# Shaping a minibinder against RuvB

The target is the bacterial Holliday junction ATP-dependent DNA helicase RuvB.

Target sequence: MVGATTRAGLLTAPLRDRFGVVQRLELYNQDELATIISRSAEILSVNLDEKGADELSVRSRGTPRIANRLLKRVRDFAEIEGKGIIDLETARTALELFEVDAKGLDEIDRIMLTTIVEKFDGGPVGIDTLAAAIGEERNTIEEVYEPYLIQLGYLARTPRGRVITSGGYRHLGLEPAVLQEQVKLDLE

Starting binder: DPLAKQLKKNAKEIKRLAEQVAAKFKEMAAGGGGMSEEDKIILNARMTHTIYKAVKYFREARKEKSKKKKRALIREIEKKMAELRKLLQ

All structures and outcomes here are computed predictions, not experimental measurements.

## The middle of helix 2 and the ends of the helices

The first variant makes the substitution p.His49Asn in binder helix 2, where histidine rests against target Val117 and Asp121 and hydrogen-bonds to Asp121 and Tyr169. Against the starting design, it wins by a wide margin on predicted affinity. Asn49 keeps the bond to target Tyr169, packs against it and adds a bond to the Val117 backbone. The compact amide probably fits these partners better. This variant becomes the reference, the best design so far, on which further substitutions are made.

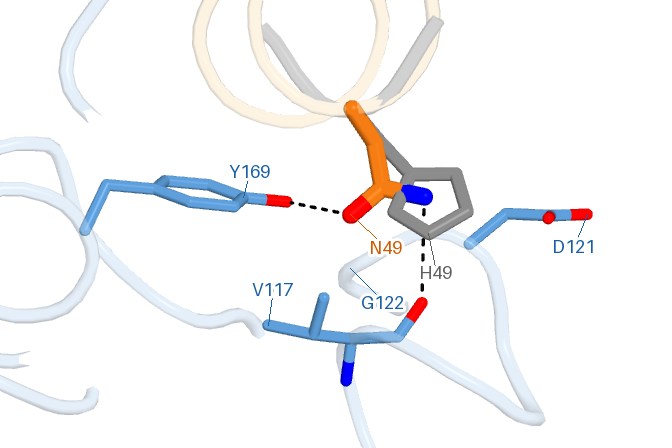
The p.His49Asn site, with the old side chain gray, the new one orange, and target Val117, Asp121, Gly122 and Tyr169 blue. These views use one predicted model apiece and draw its polar contacts as dashes; the text goes by what most predictions agree on, which may be fewer bonds.

In helix 1, p.Lys8Ile and p.Ala11Leu replace two residues touching target Leu187. Introducing them is predicted to lower binding sharply. Leu11 reaches target Val183 as well as Leu187, while Ile8 has no lasting contact. Crowding at 11 or the lost contact at 8 could be responsible.

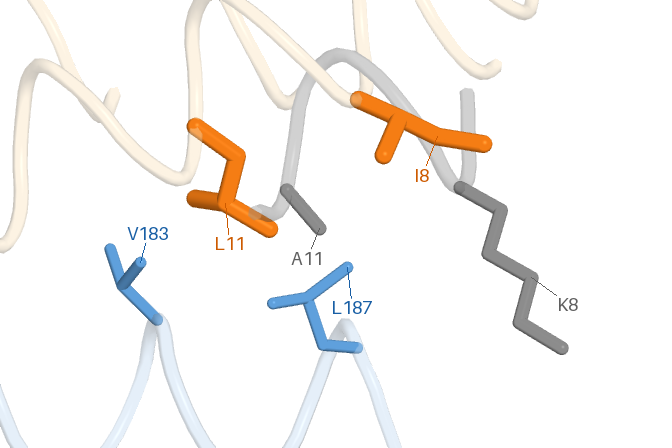
Substitutions p.Lys8Ile and p.Ala11Leu with target Val183 and Leu187.

Here p.Thr48Ile and p.Arg62Lys are examined. Binder Thr48 lies against target Tyr169 and Pro176, and binder Arg62 forms a salt bridge with target Asp186. Modelled binding is diminished. Ile48 adds contact with target Ser166, but Lys62 holds target Asp186 only by its backbone. The lost bridge may matter, though neither change is isolated.

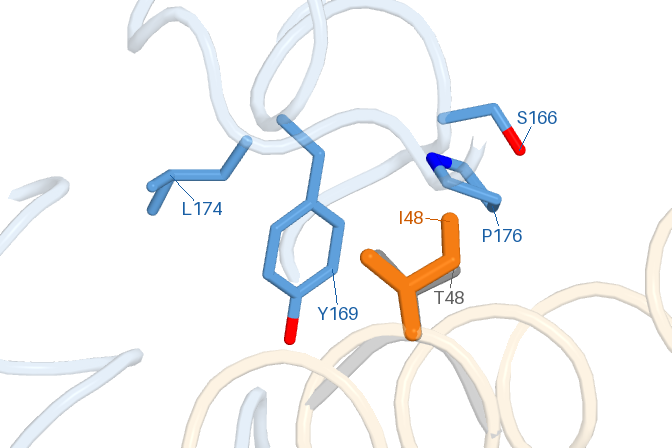
Substitution p.Thr48Ile with target Ser166, Tyr169, Leu174 and Pro176.

With p.Asn49Phe, an aromatic ring replaces the amide bonded to target Val117 and Tyr169. If this change is made, binding is expected to be far poorer. Phe49 cannot be placed reliably, but a bulky ring presumably struggles where hydrogen bonds are needed.

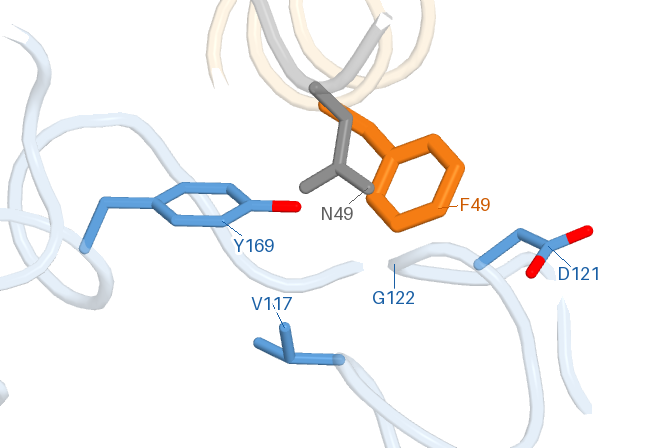
Substitution p.Asn49Phe with target Val117, Asp121, Gly122 and Tyr169.

## The surface around target Pro176 and Gln180

Next, p.Ala18Lys lengthens a helix 1 residue that sits against target Gln180. The variant shows much poorer predicted binding. Lys18 only grazes target Pro176 and Gln180, and binder Lys15 loses its contact with that glutamine, suggesting too little room for a long side chain.

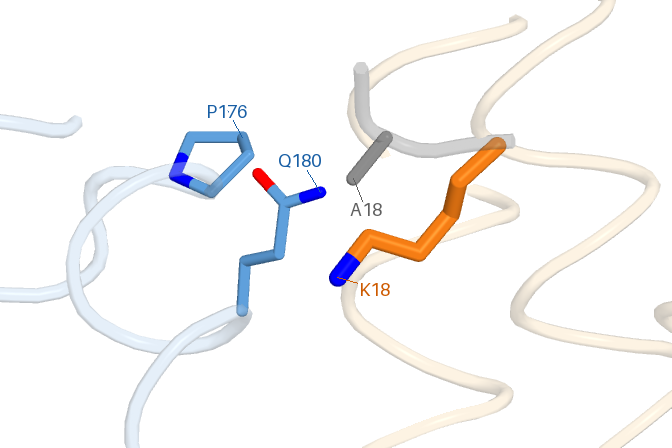
Substitution p.Ala18Lys with target Pro176 and Gln180.

The pair p.Phe25Glu and p.Ile51Leu changes a helix 1 ring that just brushes target Pro176 and a helix 2 residue packed against target Pro176 and Leu179. Predicted affinity is improved, making this the new reference. Glu25 hydrogen-bonds to target Ser166 and forms a salt bridge with Arg170, while Leu51 keeps both partners. Binder Ile14 and Val21 now meet target Val183 and Pro176, respectively. Helix 1 may sit more snugly, though neither substitution can take sole credit.

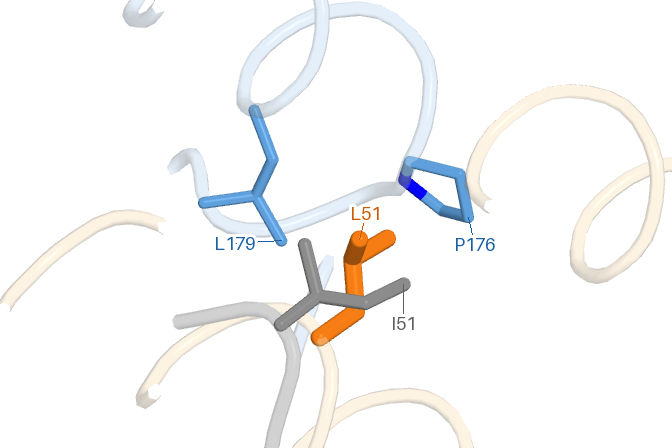
Substitution p.Ile51Leu with target Pro176 and Leu179.

## The patch at target Tyr169 and the outlying loops

The substitution p.Asn49Thr shortens the side chain linking target Val117 and Tyr169. Against the reference, it loses on predicted affinity. Thr49 bonds to target Tyr169 and the Asp121 backbone, but no longer to the Val117 backbone, probably for lack of reach.

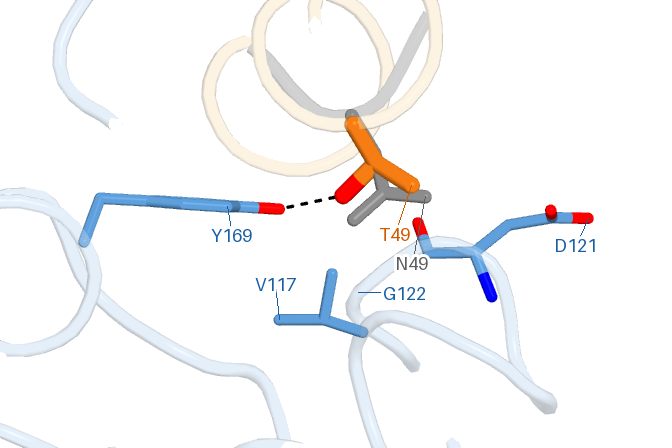
Substitution p.Asn49Thr with target Val117, Asp121, Gly122 and Tyr169.

Both p.Lys8Arg and p.Arg62Lys preserve charge. In the current reference, Lys8 touches target Leu185 and Arg62 bonds to the backbone of target Lys184. Introducing the pair is predicted to leave binding essentially intact, and the reference stays. Arg8 skims target Leu187, and Lys62 bonds to the backbone of target Asp186. This end of the target may be flexible enough to offer alternative partners.

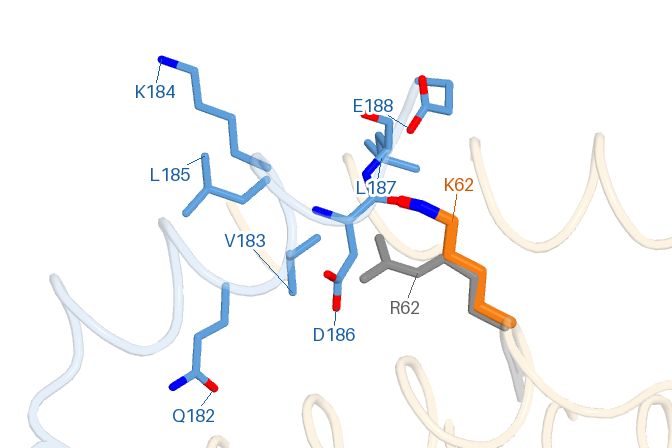
Substitution p.Arg62Lys with the target stretch from Gln182 to Glu188.

Here two charge reversals in helix 2, p.Glu37Lys and p.Glu38Arg, are examined. Glu37 has no persistent target partner, while Glu38 rests on target Thr158 and Pro159. Computed binding is greatly diminished. Arg38 keeps the same partners and Lys37 gains none, so their direct contacts do not explain the drop. Repulsion from nearby target Arg157 and Arg160 is one possibility.

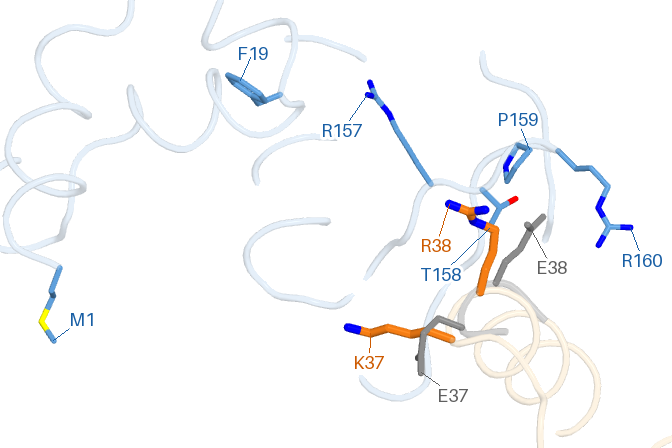
Substitutions p.Glu37Lys and p.Glu38Arg with target Arg157, Thr158, Pro159 and Arg160.

Another variant combines p.Ala11Lys, at a contact with target Leu185, and p.Asn49Gln, at the link between target Val117 and Tyr169. If both are made, binding is expected to be far poorer. Lys11 gains a salt bridge with target Glu188. Gln49 still hydrogen-bonds to target Val117 and Tyr169 but no longer packs against them. Extra length at either position may loosen the fit.

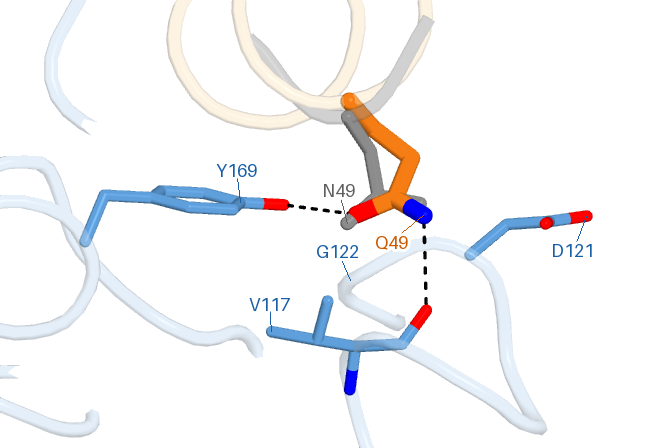
Substitution p.Asn49Gln with target Val117, Asp121, Gly122 and Tyr169.

Next, p.Glu19Lys accompanies p.Asn49Thr. Binder Glu19 hydrogen-bonds to target Gln180, as Asn49 does to target Val117 and Tyr169. The variant shows much poorer modelled binding. Lys19 merely touches target Gln180, and Thr49 makes neither of asparagine's bonds. Threonine alone costs less, so the change at 19 probably adds to the damage.

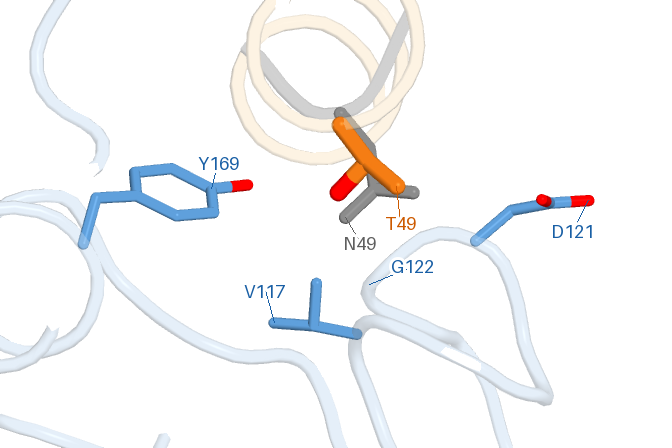
Substitution p.Asn49Thr beside target Val117, Asp121, Gly122 and Tyr169.

The pair p.Ala18Val and p.Asn49Ser enlarges the residue facing target Gln180 and shrinks the one lodged among target Val117, Asp121 and Tyr169. Predicted affinity is severely compromised. Val18 adds contact with target Pro176, but binder Glu19 and Val21 lose their partners. Ser49 keeps the bond to the target Val117 backbone yet packs only against Asp121. Too much bulk at 18 and too little at 49 may both contribute.

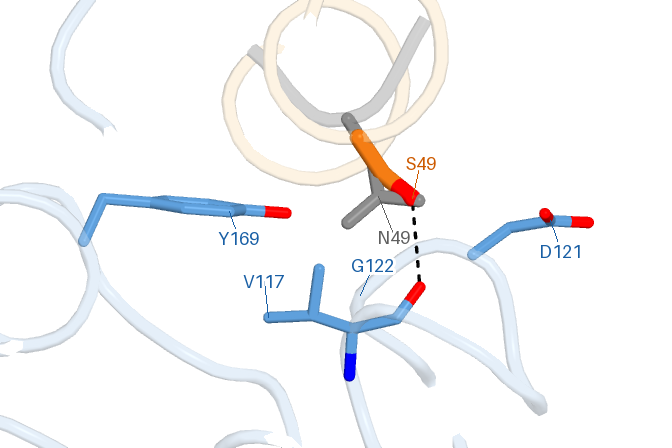
Substitution p.Asn49Ser with target Val117, Asp121, Gly122 and Tyr169.

## Along the target's C-terminal helices

The substitutions p.Ala18His and p.Lys53Gln replace the alanine against target Gln180 and a lysine bonded to the backbone of target Glu118. Against the reference, the variant loses heavily on predicted affinity. His18 touches target Pro176 and Ala177 and bonds to Gln180, but binder Ile14, Glu19 and Val21 lose existing contacts, and Gln53 finds no stable partner. The ring may displace helix 1, although the change at 53 could share the blame.

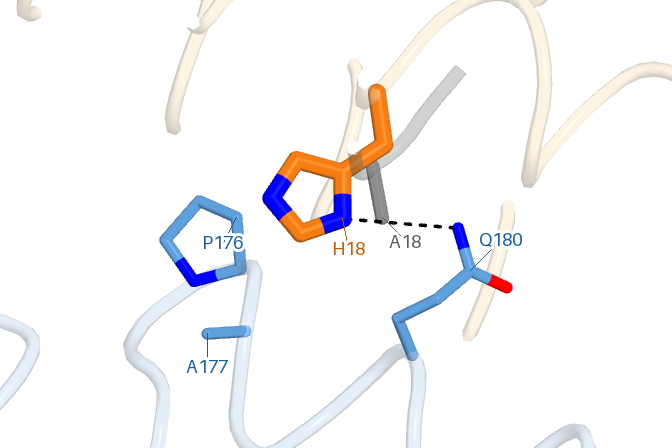
Substitution p.Ala18His with target Pro176, Ala177 and Gln180.

In helix 1, p.Lys15Arg alters a residue lying against target Gln180 and Val183. Introducing it is predicted to leave binding about the same, so it is not carried forward. Arg15 keeps these contacts and adds a bond to the target Gln180 backbone, perhaps worth little in competition with water.

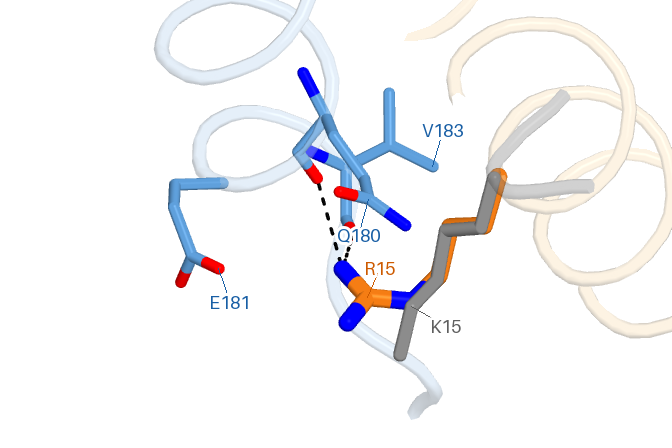
Substitution p.Lys15Arg with target Gln180, Glu181 and Val183.

Here p.Arg59Thr is examined, at a helix 2 position that only glances off target Gln182. Modelled binding is essentially unaffected, and the reference stands. Thr59 makes equally faint contact, suggesting that this position contributes little.

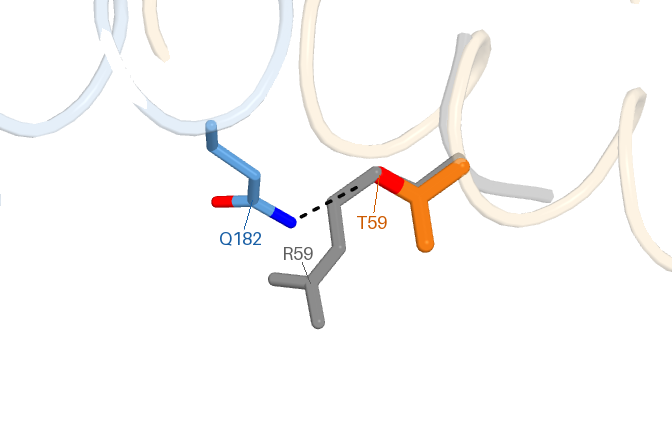
Substitution p.Arg59Thr with target Gln182.

The pair p.Glu25Gln and p.Thr48Ile changes the glutamate engaging target Ser166 and Arg170 and the threonine against target Tyr169. If both are made, binding is expected to be comparable, and neither is kept. Gln25 trades its polar contacts for packing against target Pro176, while Ile48 keeps threonine's partner. Binder Asn44 takes over the bond to target Ser166, which may compensate, and the salt bridge appears dispensable.

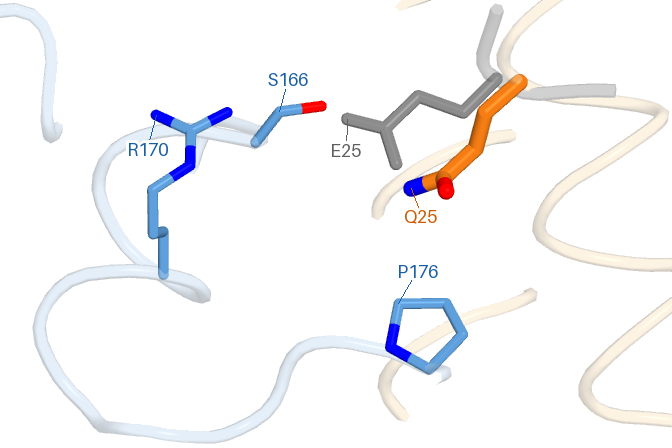
Substitution p.Glu25Gln with target Ser166, Arg170 and Pro176.

## The whole interface

The best design carries p.Phe25Glu, p.His49Asn and p.Ile51Leu, and is predicted to bind far better than the start.

Final binder: DPLAKQLKKNAKEIKRLAEQVAAKEKEMAAGGGGMSEEDKIILNARMTNTLYKAVKYFREARKEKSKKKKRALIREIEKKMAELRKLLQ

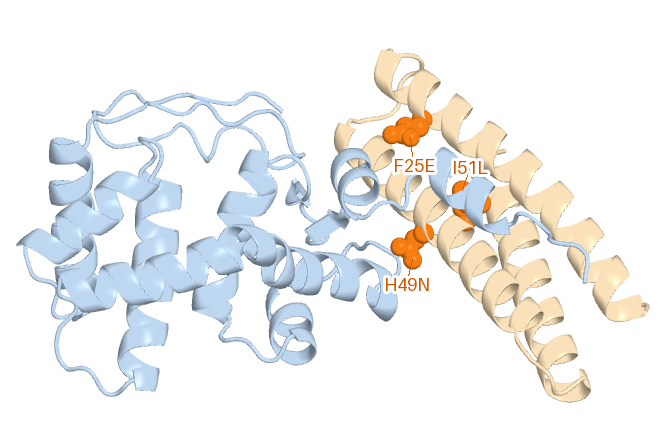
The final complex, with the target pale blue, the binder pale orange, and the side chains from p.Phe25Glu, p.His49Asn and p.Ile51Leu as orange spheres.

The predictions most clearly favor asparagine at binder position 49, where it both packs against and hydrogen-bonds to target Val117 and Tyr169. Histidine, threonine and phenylalanine each do worse, as do pairs containing glutamine or serine. They also favor alanine at 18, since every variant with something larger there fares badly, and more tentatively alanine at 11.

Around these, the favored design has a polar residue at 25 together with leucine at 51. Binder Ile14, Val21, Leu51, Val55 and Phe58 form a hydrophobic face over target Pro176, Leu179 and Val183, while binder Tyr52 and Lys56 engage target Glu118, although most of these positions are never varied.

The models tolerate arginine at 15, threonine at 59, and a paired lysine and arginine exchange at 8 and 62. They favor keeping the glutamates at 19, 37 and 38, on evidence from paired substitutions only. The changes they argue against are positive charge at those sites, added bulk at 18, and any of the tested replacements for Asn49.